Interviewer: The target is a Knr4/Smi1-like domain-containing protein from Gammaproteobacteria, possibly just one domain of it.

Target sequence: MDALNKIYLPPKDRAGIPPKSGWSHLEQQVGVTFPRDFKEITEAYGSGAFSSFLFLINPFEEYEGYDYLSDITRITDADAELSKQTFFTQSPYPNKSGLFPLAATDNGDTIYFKPSQDIDCYDLYLYDSRRGNNEVYNMTLADFIGEWASGQLKSKILEAPDNTDFQQ

Starting binder, a 71-residue minibinder: MRFTVNLETTGATYEVDLSINEDGEIRAIVFDADGRQLSEDDFPPEDFPGRTLQEVAFYAVIFHLKRPPRR

Computed backbone of the complex, before any changes:
């Protein structure tokens, strides 16, 4: 978190902030325990995009008509379809330990975590929008975003951003 | 050219119109089963090496479905 906050200035007036007991209620609904740092990023930044490109899939998004569970279902149903075509090589949520979406890019790439018992140590899966190219990182989402923003992430899917703005 | 895309996981059906735009890119227009236009996207043909047009139509539907919602 500290490295991320040094690259991106958190907004003063945040949108989509978790309500009281919001995380535990959501975790019961989806049957998944979210990473600690995903919760921290969501609380610190709210809804928006890092460098106007990497969007958190914020469960507490406030815009009219947004339904988080429908949004997750839309993504994971598409992943199940891709898996039948051999372009999504992991098991998607809601399958047991299936990849669960945390973020997406403006190009339609999706960043997932693989659910585990350790909320501080987990794998991230980055799938591109087209050919099912994917990359696996054993790092937190905060570290992933920090490395991407600083140009340290060695990715064939993502290019380093050209700014360090967080766009609401 | 019009292609029908059927998704096995949801049972949903889409229609996709594929054409070539002025810049030589593949233009894909995705429609729902009621004929409502859902999306329009242009793809460089190099994104689909060795793919059939039916496969391109399938990807246009998936690309639409996975795109982050806009405010």
């Amino acid at each position: 978190m500290d490295a991320l906050n040094k690259i991106y200035l958190p907004p003063k007036d945040r949108a989509g902030i978790p309500p009281k007991s919001g995380w535990s209620h959501l975790e019961q609904q989806v049957g998944v325990t979210f990473p600690r740092d995903f919760k921290e990023i969501t609380e610190a930044y709210g809804s928006g995009a890092f460098s106007s490109f990497l969007f958190l899939i914020n469960p507490f998004e406030e815009y009219e008509g947004y339904d988080y569970l429908s949004d997750i279902t839309r993504i994971t149903d598409a992943d199940a379809e891709l898996s039948k075509q051999t372009f999504f090589t992991q098991s998607p949520y809601p399958n047991k330990s299936g990849l669960f979406p945390l973020a997406a890019t403006d190009n339609g790439d999706t960043i997932y975590f693989k659910p585990s018992q350790d909320i501080d140590c987990y794998d991230l899966y980055l799938y591109d929008s087209r050919r099912g190219n994917n990359e696996v990182y054993n790092m937190t989402l905060a570290d992933f975003i920090g490395e991407w923003a600083s140009g340290q992430l060695k990715s064939k899917i993502l290019e380093a951003p050209d700014n360090t703005d967080f766009q609401q | 050219m019009r292609f029908t895309v059927n998704l096995e996981t949801t049972g949903a059906t889409y229609e996709v119109d594929l054409s070539i735009n002025e810049d030589g890119e593949i233009r894909a227009i995705v429609f729902d089963a009621d004929g409502r236009q859902l999306s329009e996207d242009d793809f460089p043909p190099e994104d689909f090496p060795g793919r059939t047009l039916q496969e391109v139509a399938f990807y246009a539907v998936i690309f639409h479905l996975k795109r982050p919602p806009r405010r």

Where do they meet?

Designer: Along a helical stretch of the target around Arg74 to Gln85, and on neighbouring strands and loops, including those carrying Asn107 and Arg130. The binder mainly uses its helix, the tail after it and an early loop. All structures and binding effects here are computed, not measured.

Interviewer: In the binder's helix, Tyr59 rests against target Phe87. What does p.Tyr59Trp do?

Designer: The variant ranks far better and becomes the best design so far. Tryptophan keeps Phe87 and also reaches target Leu82, Ser129, Arg130 and Arg131. Its larger ring probably bridges the hydrophobic patch and the arginine-bearing loop.

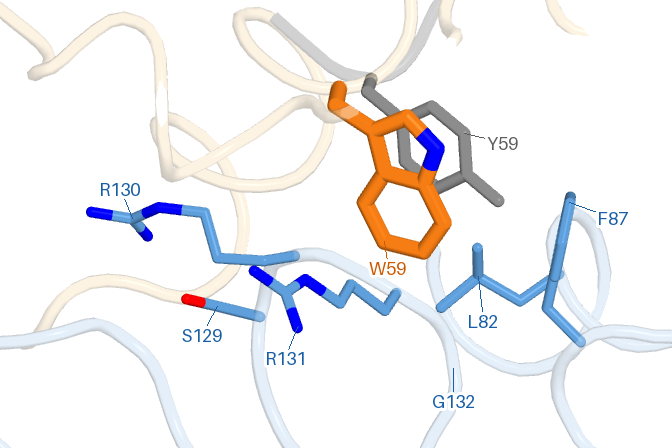
The p.Tyr59Trp replacement near target Leu82, Phe87 and Arg130, with the old side chain gray, the new one orange and target residues blue. The close-ups each come from a single predicted structure, whose polar contacts are dashed; a bond that most other predictions lack is treated as absent in the text.

Interviewer: And p.Arg70Lys, where the tail's arginine only grazes target Tyr63?

Designer: Computed binding is about the same, so it is not adopted. Lysine keeps the charge and is equally peripheral.

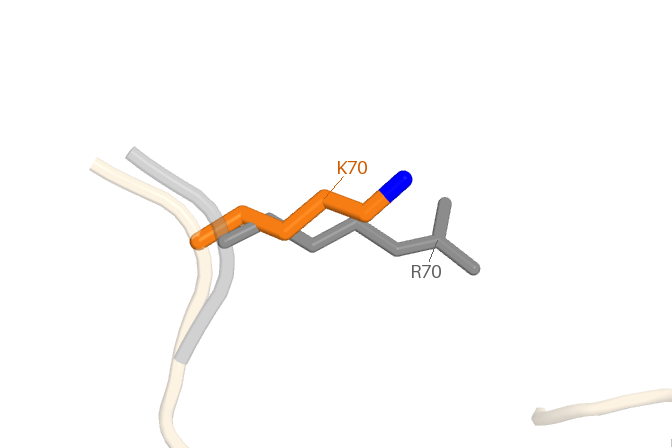
The p.Arg70Lys replacement, with no target residue close enough to draw.

Interviewer: Trp59 spans that patch, and binder Ile62 touches target Leu82. How about p.Trp59Leu + p.Ile62Leu?

Designer: The pair ranks worse and is dropped. Leu62 adds target Ala78 and Glu81, but Leu59 retains only Phe87. Losing the broad ring may outweigh the gain.

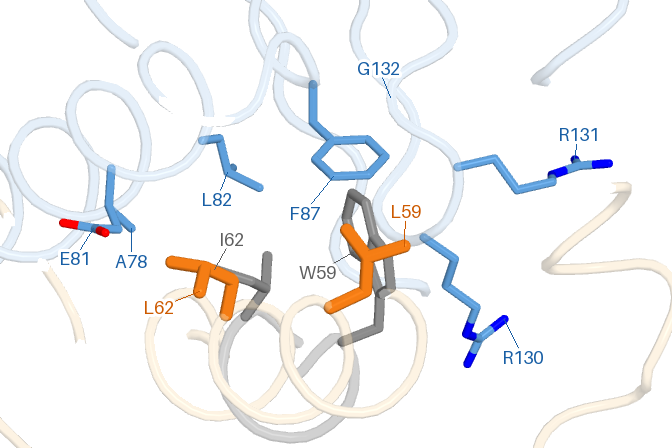
The p.Trp59Leu + p.Ile62Leu replacements near target Ala78, Leu82 and Phe87.

Interviewer: In the tail, Arg67 forms a salt bridge with target Asp106 and hydrogen-bonds through its backbone to target Arg74. What about p.Arg67Glu?

Designer: Predicted affinity hardly moves, and arginine stays. The Asp106 interaction disappears while the backbone bond survives, suggesting that the salt bridge contributes little overall.

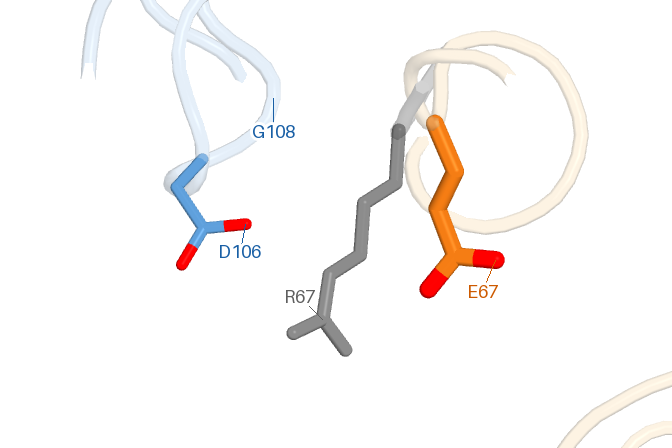
The p.Arg67Glu replacement near target Asp106 and Gly108.

Interviewer: Take p.Phe63His + p.Arg67Met + p.Arg70Lys. Besides those tail arginines, it changes the helix's Phe63, which lies against target Asn107 and Arg130.

Designer: It is predicted to bind more tightly, and all three are carried forward. His63 hydrogen-bonds to target Ser129, while Met67 keeps the backbone bond and lies along target Asp106 and Asn107. Lys70 made no difference alone, so the other two are likelier contributors, though they cannot be separated.

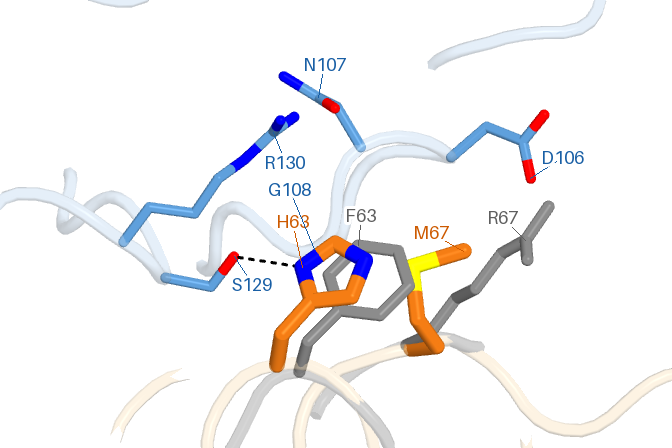
The p.Phe63His + p.Arg67Met replacements near target Asp106, Asn107 and Ser129.

Interviewer: At the helix's end, Leu65 contacts target Arg74 and Ala78, and Lys66 bonds with target Asp79 and Tyr112. What happens with p.Trp59Ser + p.Leu65Asp + p.Lys66Thr?

Designer: Computed binding goes down sharply, and the variant is discarded. No reliable bound arrangement emerges, so there are no new contacts to interpret. Removing two hydrophobic side chains and a salt bridge together plausibly leaves too little grip.

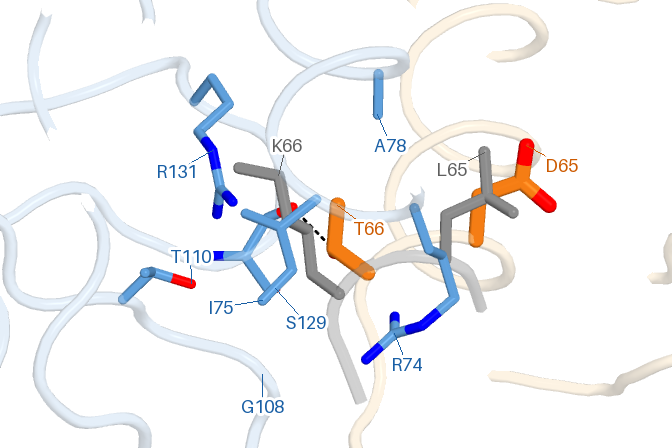
The p.Leu65Asp + p.Lys66Thr replacements near target Arg74, Ile75 and Ala78.

Interviewer: Binder loop residue Asp47 pairs with target Arg130 and Arg131, while Ile62 sits on target Leu82. And p.Asp47Ser + p.Ile62Tyr?

Designer: That ranks far worse, so neither is kept. Ser47 hydrogen-bonds to Arg130's backbone but cannot form salt bridges. Tyr62 bonds to target Glu81, which loses contacts with binder Leu7 and Glu8. Crowding of that loop, the lost charge or both could be responsible.

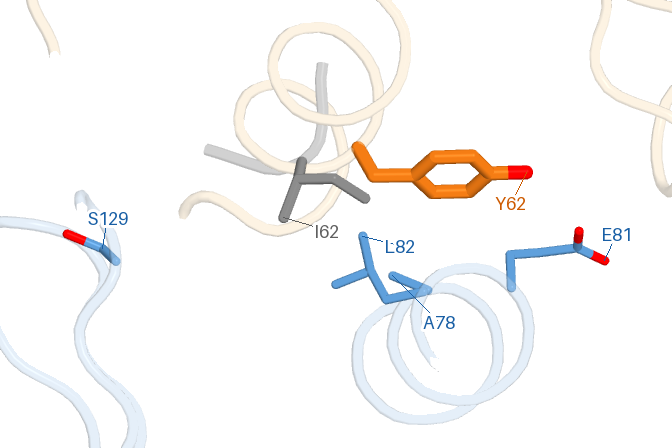
The p.Ile62Tyr replacement near target Ala78, Glu81 and Leu82.

Interviewer: Binder Leu7, on a strand, touches target Glu81, and loop residue Thr9 hydrogen-bonds to target Asp77 and Glu81. What of p.Leu7Tyr + p.Thr9Ser + p.Trp59Gln, which also removes the tryptophan from its patch?

Designer: It is expected to reduce affinity greatly and is rejected. Tyr7 adds bonds to the target's backbone, but Ser9 keeps just its backbone bond and some packing. Gln59 bonds to target Ser129 while abandoning Leu82 and Phe87. The new polar contacts apparently cannot compensate for the losses.

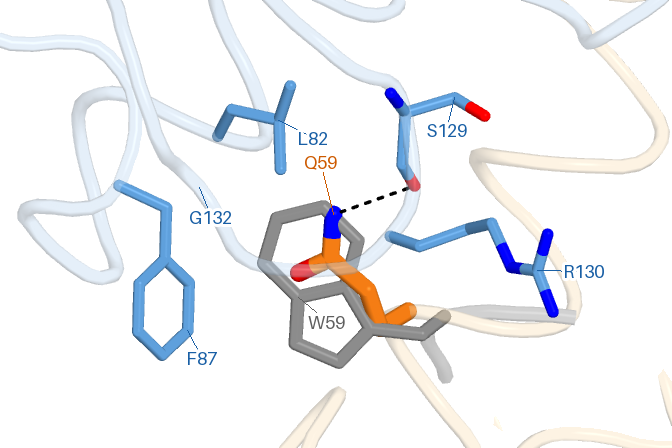
The p.Trp59Gln replacement near target Leu82, Phe87 and Ser129.

Interviewer: How does p.Thr9Ile fare, given threonine's bonds to target Asp77 and Glu81?

Designer: It ranks about level, and threonine remains. Isoleucine loses the side-chain hydrogen bonds but keeps the backbone bond and still covers target Ala80, Glu81 and Lys84. Branched shape may matter more here than the hydroxyl.

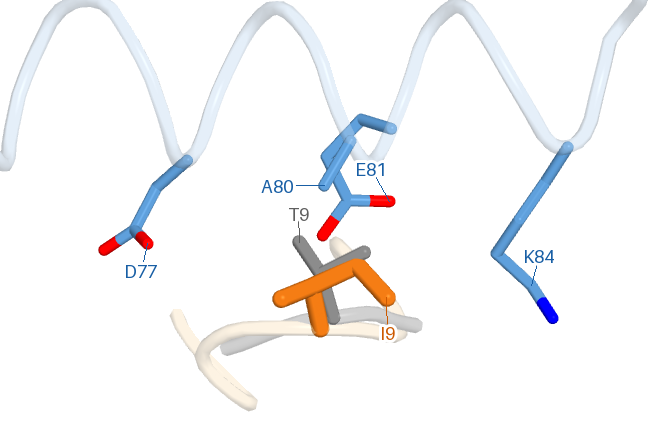
The p.Thr9Ile replacement near target Asp77, Ala80, Glu81 and Lys84.

Interviewer: Ala60, in the binder's helix, has no consistent contact with the target. What does p.Ala60Thr do?

Designer: Computed binding goes up, making this the best design so far. Threonine has no consistent contact either, so the interface does not explain the gain.

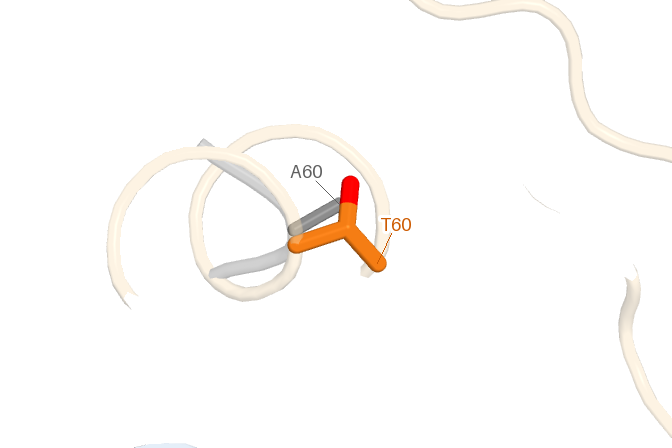
The p.Ala60Thr replacement, with no target residue within drawing distance.

Interviewer: Consider p.Arg51Gln + p.Lys66His. The loop arginine bonds to target Arg131's backbone, and the lysine reaches target Ile75, Asp79, Gly108, Tyr112 and Ser129.

Designer: These are expected to enhance affinity, and both are retained. Gln51 only brushes the target, while His66 hydrogen-bonds to Asp79 and rests on Gly108. Binder Pro49, Ile62 and Met67 gain packing. Removing a positive charge near the target's arginines may help, but neither replacement is isolated.

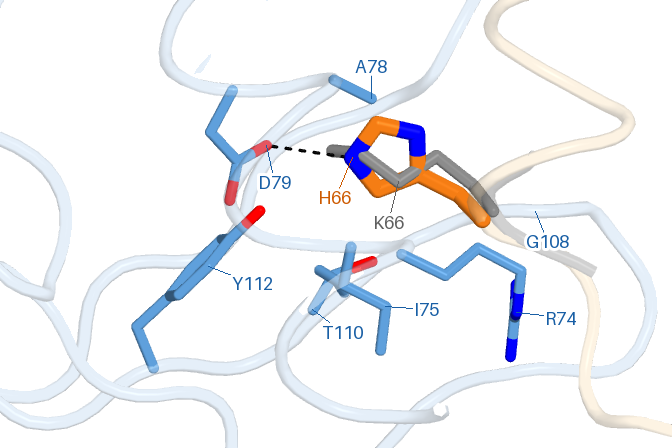
The p.Lys66His replacement near target Asp79, Gly108 and Tyr112.

Interviewer: Binder Phe48 leans on target Arg130, Phe58 on target Glu81, Leu82 and Gln85, and Met67 on the target's Asp106 to Gly108. What about p.Phe48Ser + p.Phe58Met + p.Met67Glu?

Designer: The variant is predicted to bind far more weakly and is set aside. Ser48 and Met58 scarcely reach the target, Glu67 keeps only its backbone bond, and binder Asp47 loses its salt bridge. Glutamate at 67 was tolerated in place of arginine, so the missing rings are plausible causes, though methionine's lost packing may also count.

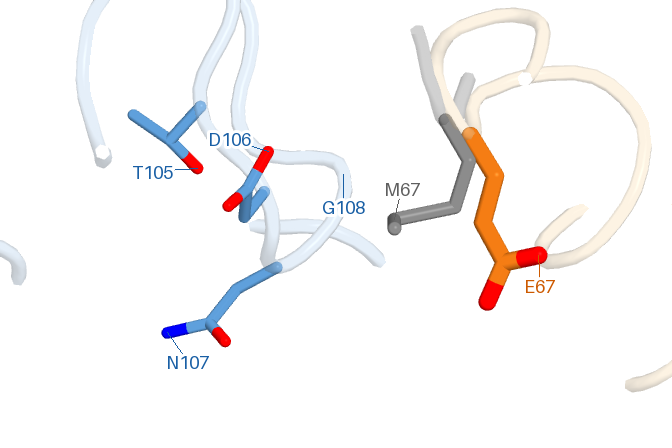
The p.Met67Glu replacement near target Asp106, Asn107 and Gly108.

Interviewer: And p.Asp47Glu + p.Pro68Asp? Asp47 pairs with target Arg130, and the tail's proline nestles against target Phe55, Ala104 and Thr105.

Designer: It ranks worse and is not kept. Glu47 preserves the salt bridge, though not the packing. Asp68 keeps only Phe55 and sits near target Asp71, so repulsion and the loss of proline's rigid ring may both hurt.

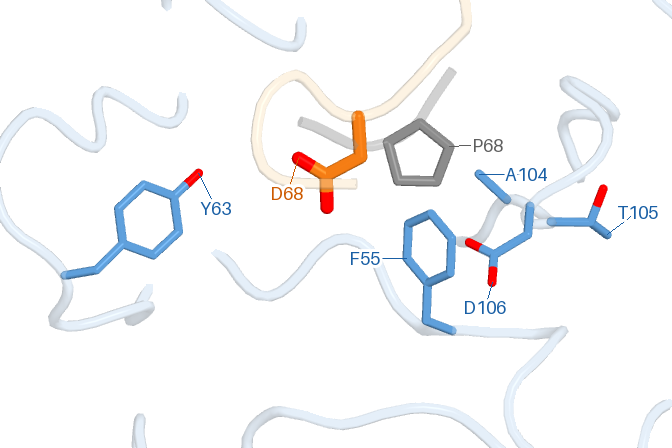
The p.Pro68Asp replacement near target Phe55, Ala104 and Thr105.

Interviewer: The helix's His64 just skims target Arg74, and Met67 covers the target's Asp106 to Gly108. How about p.His64Ala + p.Met67Lys?

Designer: Computed binding goes down, so both are dropped. Ala64 is similarly marginal, and Lys67 keeps only the backbone bond. This again hints that methionine's packing is useful, without excluding a role for His64.

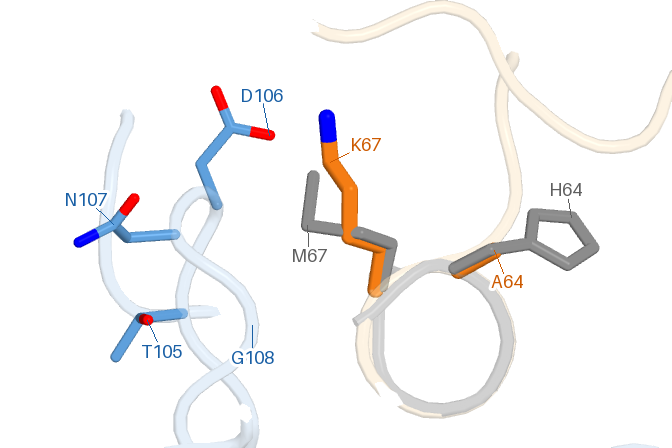
The p.His64Ala + p.Met67Lys replacements near target Thr105, Asp106 and Asn107.

Interviewer: What about p.Trp59Leu alone, where tryptophan stretches from target Leu82 and Phe87 to Arg131?

Designer: It is expected to reduce affinity, so tryptophan stays. Leucine touches only target Phe87 and Arg130. With this replacement isolated, a smaller hydrophobic side chain appears insufficient to fill the site.

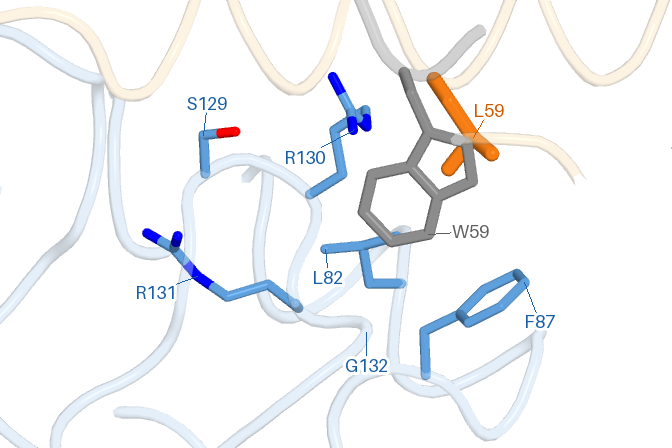
The p.Trp59Leu replacement near target Leu82, Phe87 and Arg130.

Interviewer: Binder Ile62 now contacts target Leu82 and Ser129. And p.Ile62Val?

Designer: The ranking is essentially unchanged, and isoleucine is retained. Valine keeps both contacts, so the extra carbon seems dispensable.

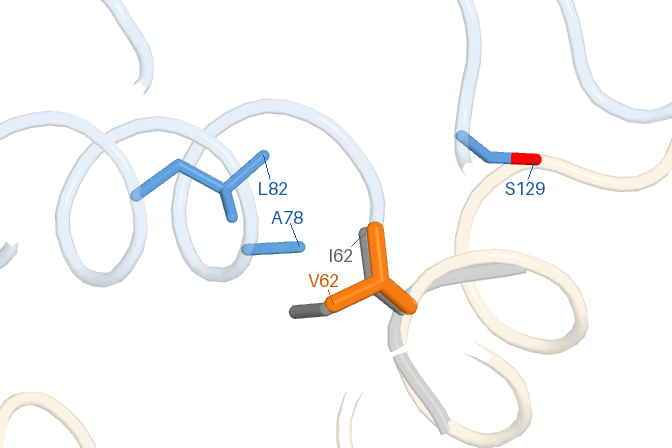
The p.Ile62Val replacement near target Ala78, Leu82 and Ser129.

Interviewer: Binder Glu8 forms a salt bridge with target Lys84, while Leu65 touches target Ala78 and Arg74, bonding to the latter through its backbone. What does p.Glu8Phe + p.Leu65Phe do?

Designer: It is predicted to bind more weakly and is rejected. Phe8 trades the salt bridge for packing, while Phe65 loses Ala78 and the backbone bond. The lost charge or an awkward ring at the helix's end could explain it.

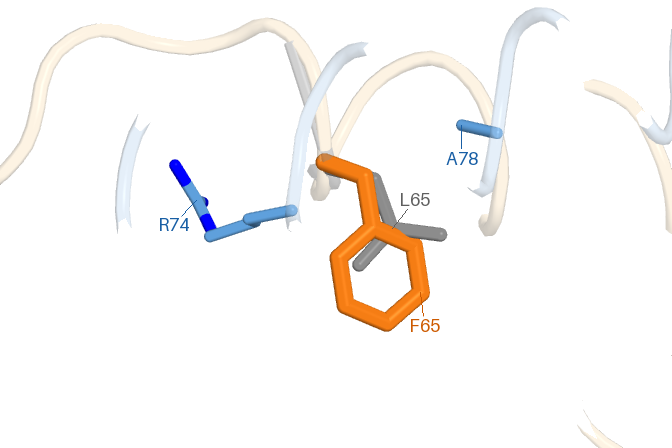
The p.Leu65Phe replacement near target Arg74 and Ala78.

Interviewer: And p.Pro49Glu, where the binder's loop proline touches target Arg131?

Designer: Computed binding holds steady, so proline stays. Glutamate hardly reaches Arg131 and forms no salt bridge; an opposite charge nearby is apparently not enough.

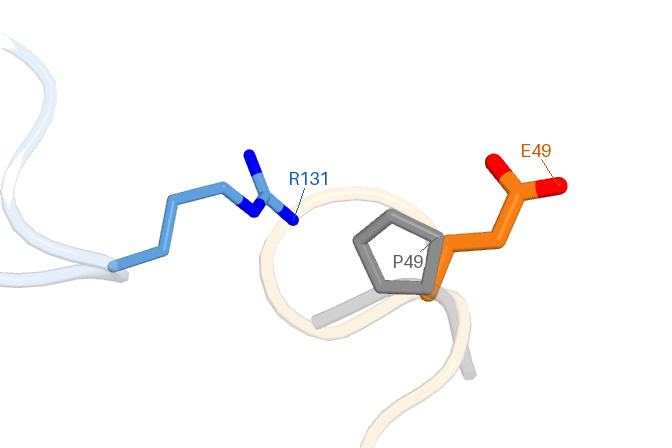
The p.Pro49Glu replacement near target Arg131.

Interviewer: Which design is best overall?

Designer: The one carrying p.Arg51Gln + p.Tyr59Trp + p.Ala60Thr + p.Phe63His + p.Lys66His + p.Arg67Met + p.Arg70Lys. It ranks far better than the start, with a confidently predicted interface.

Its sequence: MRFTVNLETTGATYEVDLSINEDGEIRAIVFDADGRQLSEDDFPPEDFPGQTLQEVAFWTVIHHLHMPPKR

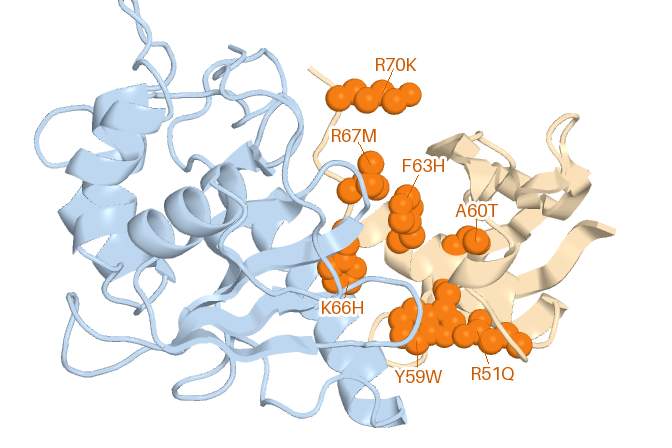
The whole final complex, with the target pale blue, the binder pale orange and side chains differing from the start as orange spheres.

Interviewer: So what does this target want from a binder?

Designer: Most clearly, the predictions favor tryptophan at binder position 59, joining target Leu82 and Phe87 to the Arg130 loop. A compact branched side chain suits 62, and threonine or isoleucine suits 9. Threonine is favored at 60 for reasons the contacts leave open.

Evidence from combined replacements is less certain. It favors phenylalanine at 48 and 58, leucine at 65, histidine at 63 and 66, methionine at 67, proline at 68 and neutral glutamine at 51. It also supports acids at 8 and 47, facing target Lys84 and Arg130. Binder positions 49 and 70 tolerate the replacements tried.

The predictions argue against shrinking residue 59 and, more tentatively, against bulky rings at 62 or 65, an acid at 68, and trading close packing for polar side chains.